The target was a tetratricopeptide repeat protein from Streptomyces.

Target sequence: MPLAERALRIDEAAYGPDDPYVSFDLVALATVHADLGDYATAVPLIARALRIREAHYPPDHLYIGYALLFKAQALHALNDPSAGEPARRGADILHRQLGRTHPKTEDAFALADRLRG

Starting binder sequence: MSPFEKFYKEYREEIDEIVEILRKSGLKDEEVGGDEEDKVLSVLRIAEYVEDEEDIEELKKRLREEPSYMKKLSEETIEKILEVLKKMREKR

The two are predicted to dock like this:
């Protein structure tokens, strides 16, 4: 078993499988896989992290927005047409939290525009 | 080679620099990681906490609300970490 999955299991035991700290482990694992082009492995990790964050944080929290944008990027890399919805939700969250002119908000809207459909 | 070994090798300098900054700030090996995988996870978790904010004062407010080890980070430590994370982002 890879050491990263061991670290996840340790945190799950220490905090509980649905604790928001576990969601940061999941995003880190997803990031490593996505950086190597393995988006098929990244998507379910991001989806679980998103479910945890939606249960713990307000619906407009930046951590939810970032997970949505990551999910959209991963789905898009897999040519999955469902990528548009999380891209739009994520961009709207960043707009509310960081403002329209923030570089990450501008990047998020550009992503959402590319994935329109 | 595992995905974590590949990630670590690509960003070795930056990852090792951030881990060393964290160790000098008083974090234990259990918190920052001893092997390559643990180091990668520690750095990526911190990067997500700080990735979207360039205003140090706003970032300090955010980090005071997070897990206890993030509270230990001084403004100077956070600034050093942000510089290294910028280098990582420029490679990606």
């Amino acid at each position: 078993m890879p050491l990263a999955e061991r670290a996840l299991r340790i945190d799950e035991a220490a905090y509980g499988p649905d604790d928001p700290y576990v969601s940061f482990d999941l995003v880190a694992l997803a990031t490593v896989h996505a950086d190597l082009g393995d988006y098929a492995t990244a998507v379910p990790l991001i989806a679980r992290a998103l479910r945890i964050r939606e249960a713990h944080y307000p619906p407009d929290h930046l951590y939810i927005g970032y997970a949505l944008l990551f999910k959209a990027q991963a789905l898009h890399a897999l040519n999955d047409p469902s990528a548009g919805e999380p891209a739009r939700r994520g961009a709207d969250i960043l707009h509310r939290q960081l403002g329209r002119t923030h570089p990450k908000t501008e990047d998020a809207f550009a992503l959402a525009d590319r994935l329109r459909g | 080679m595992s995905p974590f070994e590949k990630f670590y090798k690509e960003y070795r300098e930056e990852i090792d620099e951030i881990v060393e900054i964290l160790r000098k700030s008083g974090l234990k090996d259990e918190e920052v990681g001893g092997d390559e995988e643990d180091k990668v996870l520690s750095v990526l978790r911190i990067a997500e906490y700080v990735e979207d904010e360039e205003d140090i004062e706003e970032l300090k407010k955010r980090l005071r609300e997070e897990p206890s080890y993030m509270k230990k980070l001084s403004e100077e430590t956070i600034e050093k970490i942000l510089e290294v994370l910028k280098k990582m982002r420029e490679k990606r």

All structures and binding outcomes below were predicted from modelled interfaces, and none was measured.

## Round 1: R92K

The predicted effect of R92K on binding, judged against the parent (the best design so far, here the starting binder), was a reduction. R92, the binder's last residue, had only grazed target T31 and D35, and the lysine variant could not be placed reliably on the target. Such faint contacts did not explain the loss.

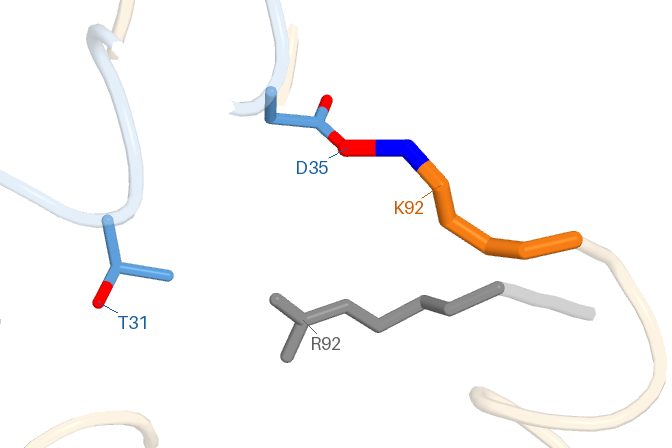
R92K beside target T31 and D35, with the old side chain in gray, the new one in orange and target residues in blue. Only one of the repeated predictions is pictured each time, with dashes for its possible hydrogen bonds; a bond that most other predictions lack is treated as absent in the text.

## Round 2: Y11V

Carrying Y11V, the binder was predicted to be severely impaired relative to the parent. Y11, in binder helix 1, had lightly touched target D35, and with valine no dependable pose emerged. The drop seemed too large for that contact alone, so the aromatic ring may also have supported the binder's fold.

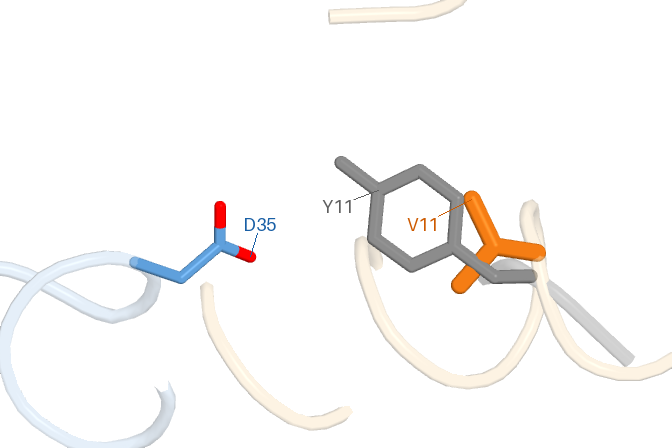
Y11V near target D35, with the variant overlaid on the earlier design's pose.

## Round 3: D52P

Computed against the parent, D52P was about flat for binding. The binder's loop aspartate had rested against target K104, whereas proline lay against L62, Y63 and Y66. Binder Y49 also gained a backbone hydrogen bond to target Y63, and binder R45 and S68 picked up packing contacts. These additions brought no net benefit, and D52 was retained.

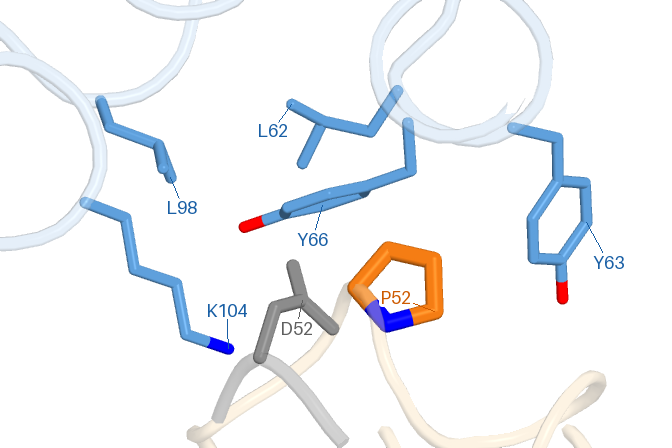
D52P with target L62, Y63, Y66, L98 and K104.

## Round 4: L44I

Variant L44I behaved in the predictions as a badly compromised binder compared with the parent. L44, in binder helix 2, had packed against target A28 and T31, and isoleucine left the pose uncertain. The two side chains are equal in size, but isoleucine branches next to the backbone, which suggested that shape mattered against these small residues.

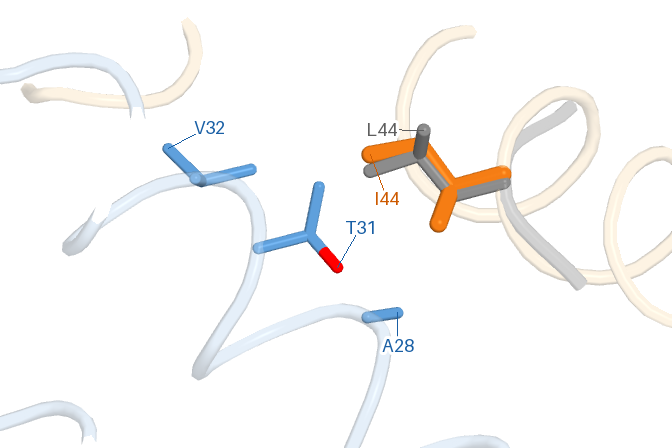
L44I with target A28, T31 and V32.

## Round 5: L41F

The modelled effect of L41F was weaker binding than the parent's. L41, one turn earlier in binder helix 2, had sat loosely near target A4, A7, D25 and A28. Phenylalanine gave no reliable pose, perhaps because the space could not accept a rigid ring.

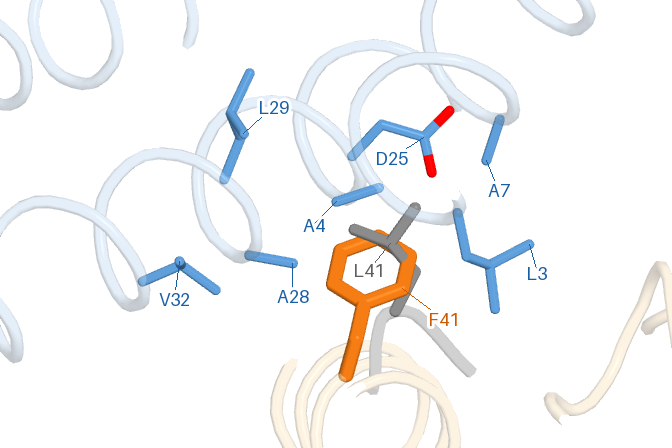
L41F among target L3, A4, A7, D25, A28, L29 and V32.

## Round 6: E48Q

With E48Q, the binder was predicted to bind much better than the parent. The glutamate in binder helix 2 had packed on target F24 and V27 and formed a salt bridge with R53. Glutamine kept the packing, hydrogen-bonded to R53 and added a hydrogen bond to the F24 backbone.

An amide can both donate and accept hydrogen bonds, whereas a charged carboxylate only accepts them and is costlier to shield from water. That probably suited a spot with nonpolar side chains and polar partners close together. The E48Q variant became the parent.

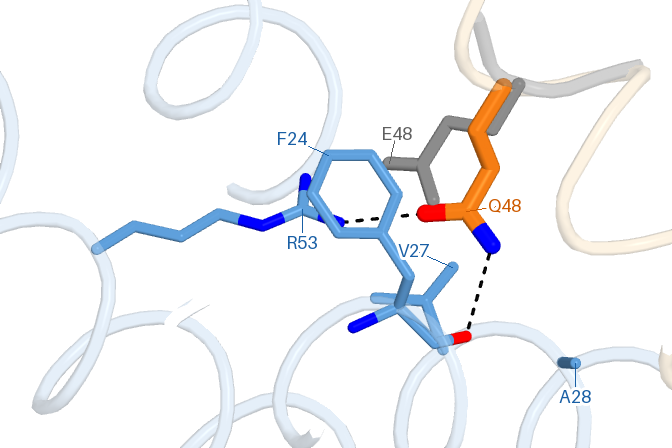
E48Q with target F24, V27, A28 and R53.

## Round 7: R45K

R45K was computed to be roughly neutral for binding against the new parent. Arginine, in binder helix 2, had hydrogen-bonded to target Y21, packed on Y21 and F24, and paired with D25. Lysine lost Y21 but kept the other two partners and added a salt bridge to target D11. Either positive side chain apparently suited this acidic patch, and R45 stayed.

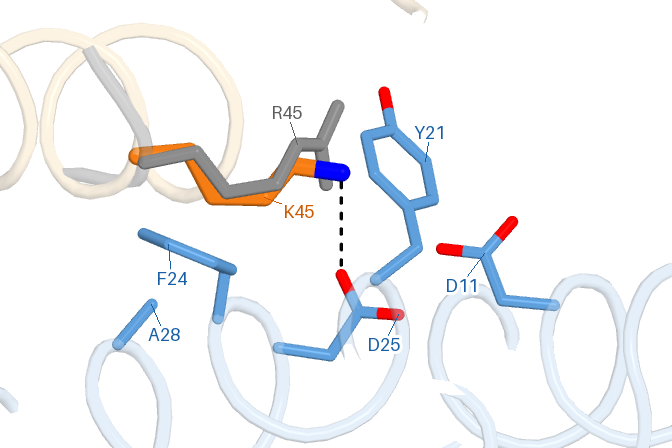
R45K with target D11, Y21, F24, D25 and A28.

## Round 8: P67K

Variant P67K was modelled as about equivalent to the parent. The binder's loop proline had no consistent target contact in this comparison, while lysine formed a salt bridge with target D19. Exposed charge pairs often gain little because water competes for both partners, which may have applied here. The replacement was not kept.

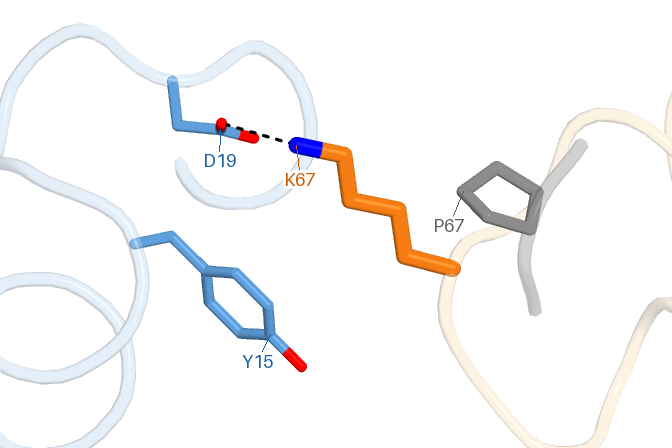
P67K near target Y15 and D19, with the old binder overlaid on the new pose.

## Round 9: D52A

The predicted effect of D52A, judged against the parent, was about neutral. Binder D52 had only brushed target L62, Y66, L98, H102 and K104, while alanine packed on Y63 and Y66. Binder E51 traded its contact with Y66 for a backbone hydrogen bond to K104, and salt bridges formed from binder E54 to K104 and binder R45 to target D11. As with proline, the loop seemed to find an equally good arrangement, and D52 remained.

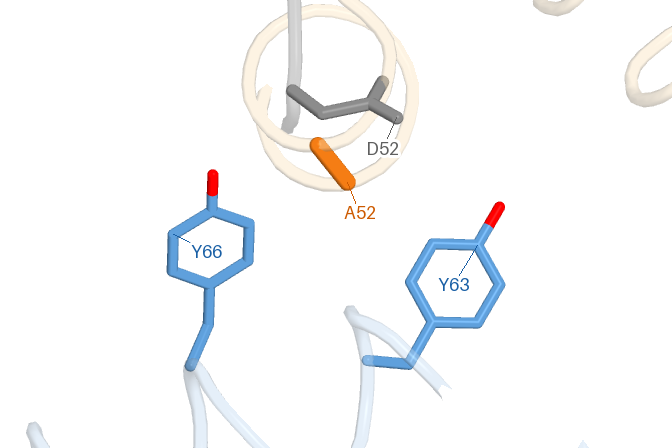
D52A with target Y63 and Y66, the old binder overlaid on the new pose.

## Round 10: E37N

Carrying E37N, the binder was impaired in predicted binding relative to the parent. Both glutamate and asparagine at this helix 2 position packed on target L3, and binder D52 gained a contact with target K104, so the contacts did not account for the decline. Target L3 lies at the start of a helix, where exposed backbone NH groups favor a nearby negative charge, and losing that charge was one possible cause.

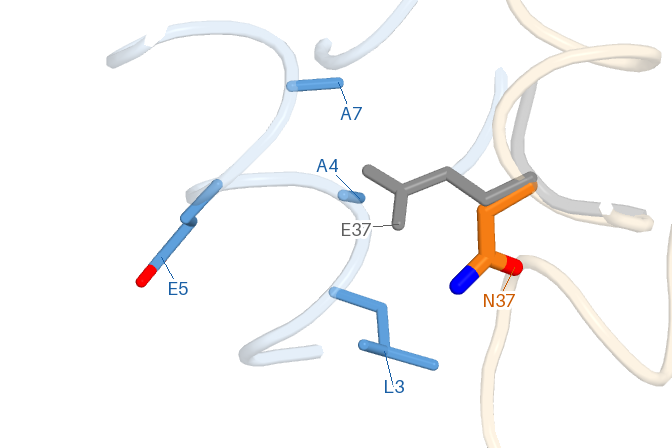
E37N with target L3, A4, E5 and A7.

## Round 11: E10K

Computed against the parent, E10K came out positive for binding. The glutamate in binder helix 1 had made no lasting target contact. Lysine formed a salt bridge with target D35, and neighboring binder Y11 now packed against D35 too. Reversing the charge probably turned a mild repulsion into an attraction. The design carrying E10K+E48Q became the parent.

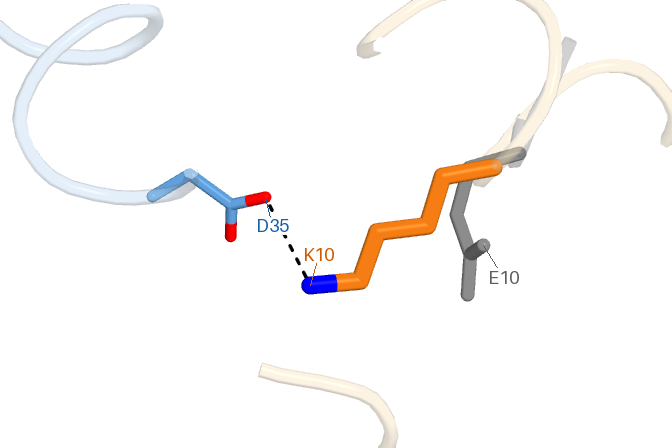
E10K beside target D35.

## Round 12: E37L

Variant E37L was predicted to be a much poorer binder than this parent. Binder E37 had packed on target L3, but leucine held no stable contact, and the binder adopted a different pose. Although L3 is hydrophobic, a nonpolar partner did not suit it here, consistent with a role for the glutamate's charge.

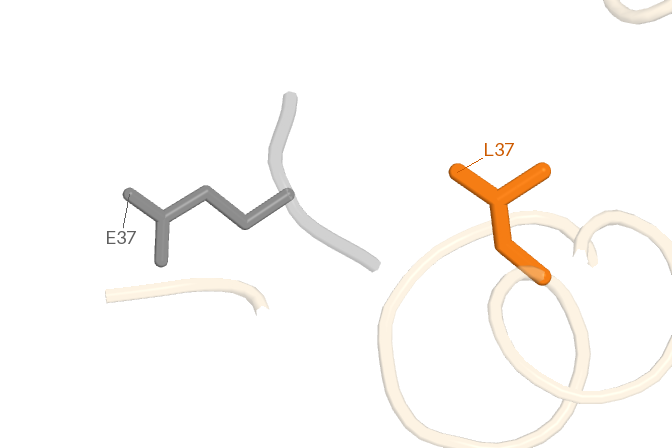
E37L, with the old binder overlaid on the new pose and no target residue near enough to draw.

## Round 13: Q48N

The modelled effect of Q48N was a large reduction in binding from the parent. Like glutamine, the binder's asparagine packed on target F24 and V27 and hydrogen-bonded to R53 and the F24 backbone. The contacts therefore did not explain the result. Being one methylene shorter, asparagine may have reached the same partners with poorer geometry.

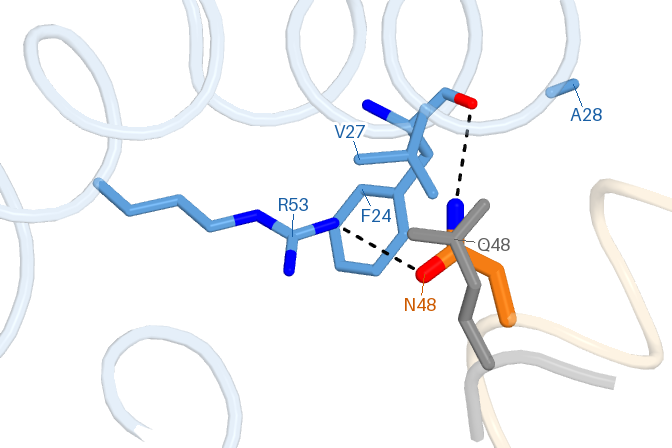
Q48N with target F24, V27, A28 and R53.

## Round 14: L44F

With L44F, the binder was expected to bind far less well than the parent. The leucine had fitted against target A28 and T31, while the phenylalanine variant had no trustworthy pose. The ring was probably too bulky for the gap between the helices, again pointing to a need for leucine's shape.

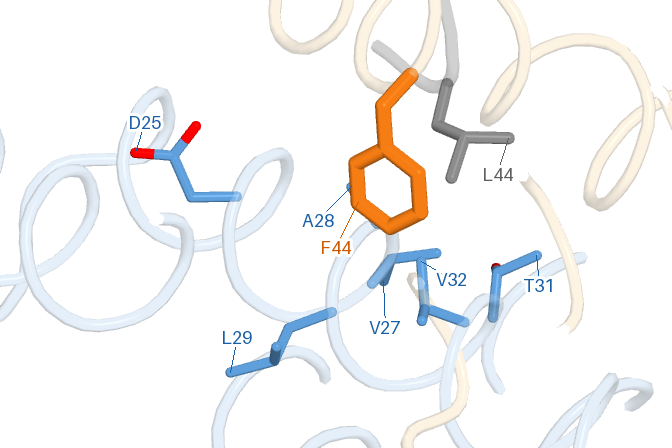
L44F with target D25, V27, A28, L29, T31 and V32, the variant overlaid on the earlier design's pose.

## Round 15: E37M

The computed outcome for E37M against the parent was strongly negative. Methionine lost the contact that binder E37 had made with target L3, and the pose changed. Since methionine is also long and flexible, reach alone seemed insufficient without the carboxylate.

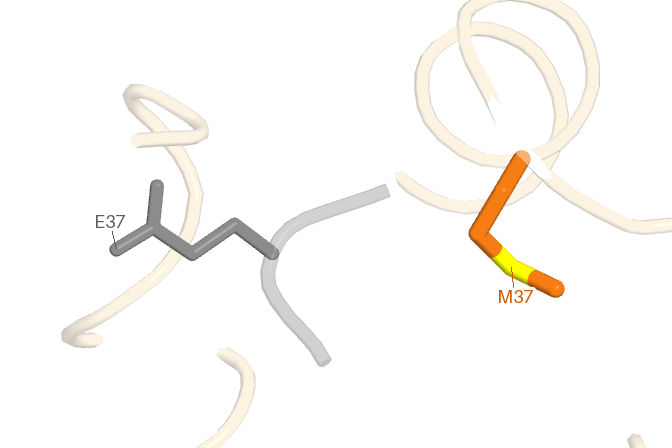
E37M, with the old binder overlaid on the new pose and no target residue in drawing range.

## Round 16: E37W

Variant E37W behaved in the model as a far weaker binder than the parent. The glutamate's packing on target L3 disappeared, tryptophan found no regular partner, and the binder again sat differently. All four replacements had removed the negative charge, a plausible common cause, although the parent's contacts did not establish it.

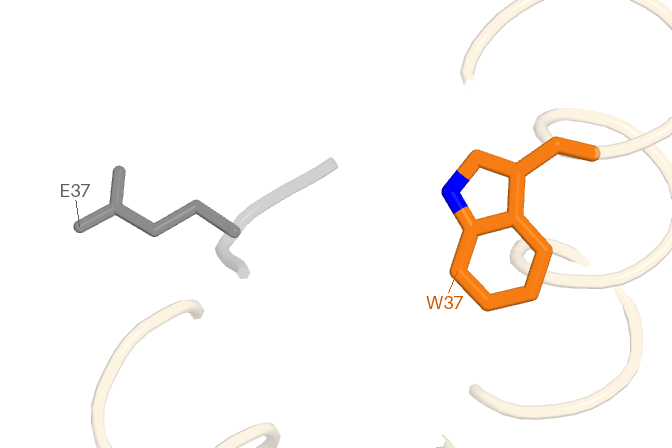
E37W, with the old binder overlaid on the new pose and no target residue close enough to show.

## Round 17: E66W

The predicted effect of E66W, relative to the parent, was close to neutral. The binder's loop glutamate had hydrogen-bonded to and packed on target Y63, which tryptophan only skimmed. Binder E54 lost its packing on target H102 and P103, and binder P67 lost target Y21. Meanwhile, binder E51 and E65 gained hydrogen bonds to target K104 and H61, respectively. The changes apparently balanced, and E66 was kept.

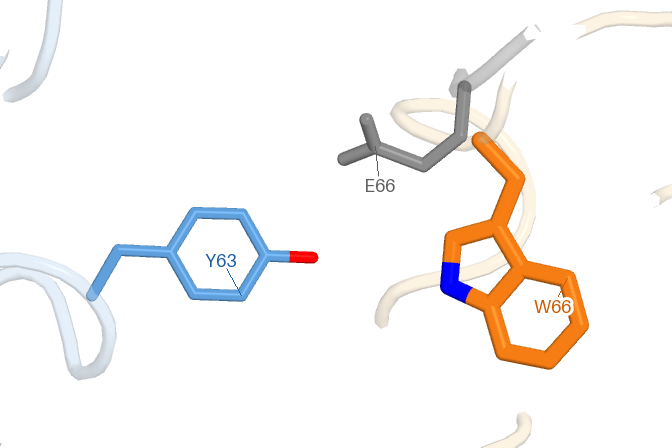
E66W beside target Y63.

## Round 18: Q48L

Carrying Q48L, the binder was predicted to be greatly impaired relative to the parent. Leucine packed on target V27 and A28 but could not make glutamine's hydrogen bonds to R53 and the F24 backbone. The pose shifted, separating binder R45 from target Y21 and binder E54 from target P103, though binder D55 gained a hydrogen bond to target Y66. Taken with glutamate and asparagine, this suggested that the site needed both an amide and glutamine's length.

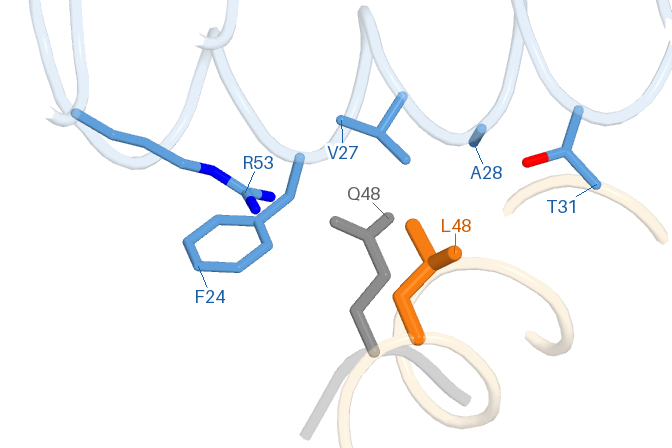
Q48L with target F24, V27, A28, T31 and R53.

## Round 19: L44A

Computed against the parent, L44A was sharply negative for binding. Alanine still touched target A28 but lost leucine's contact with T31, and binder E54 lost its packing on target H102. The small side chain probably left a gap. Smaller, larger and differently branched residues had all fared much worse than leucine.

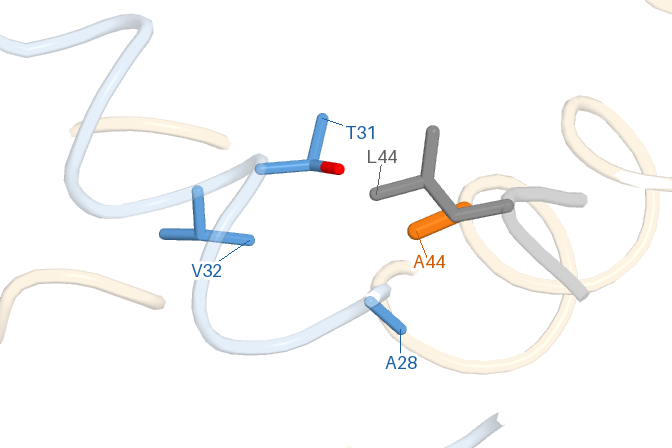
L44A with target A28, T31 and V32.

## The design and the target's preferences

The best design carried E10K+E48Q. It had a confidently modelled interface and was predicted to bind far better than the starting binder.

Final binder sequence: MSPFEKFYKKYREEIDEIVEILRKSGLKDEEVGGDEEDKVLSVLRIAQYVEDEEDIEELKKRLREEPSYMKKLSEETIEKILEVLKKMREKR

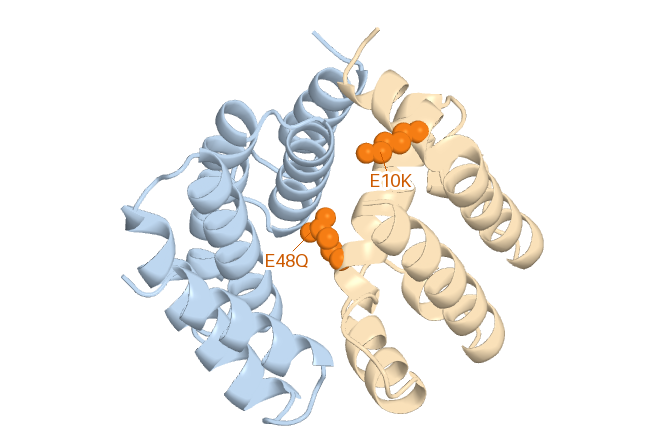
The whole final complex, with the target pale blue, the binder pale orange and the side chains that differ from the start as orange spheres.

The predictions favored an interface centered on binder helix 2, with leucine at 44 against target A28 and T31, and glutamine at 48 bridging the target's F24 backbone and R53. Position 37, near target L3, preferred glutamate, position 41 preferred leucine to phenylalanine, and position 45 accepted arginine or lysine opposite target D25.

Around target D35, they favored lysine at binder position 10, tyrosine at 11 and arginine at 92. Binder F4 and F7 also packed on target V32, though neither was varied. Loop positions 52, 66 and 67 tolerated the replacements tried, but their new contacts gave no predicted gain.

The changes to avoid, by these predictions, were altering leucine's size or branching at 44, shortening or removing the amide at 48, shrinking the ring at 11 to valine, and putting an uncharged residue at 37, especially a hydrophobic one.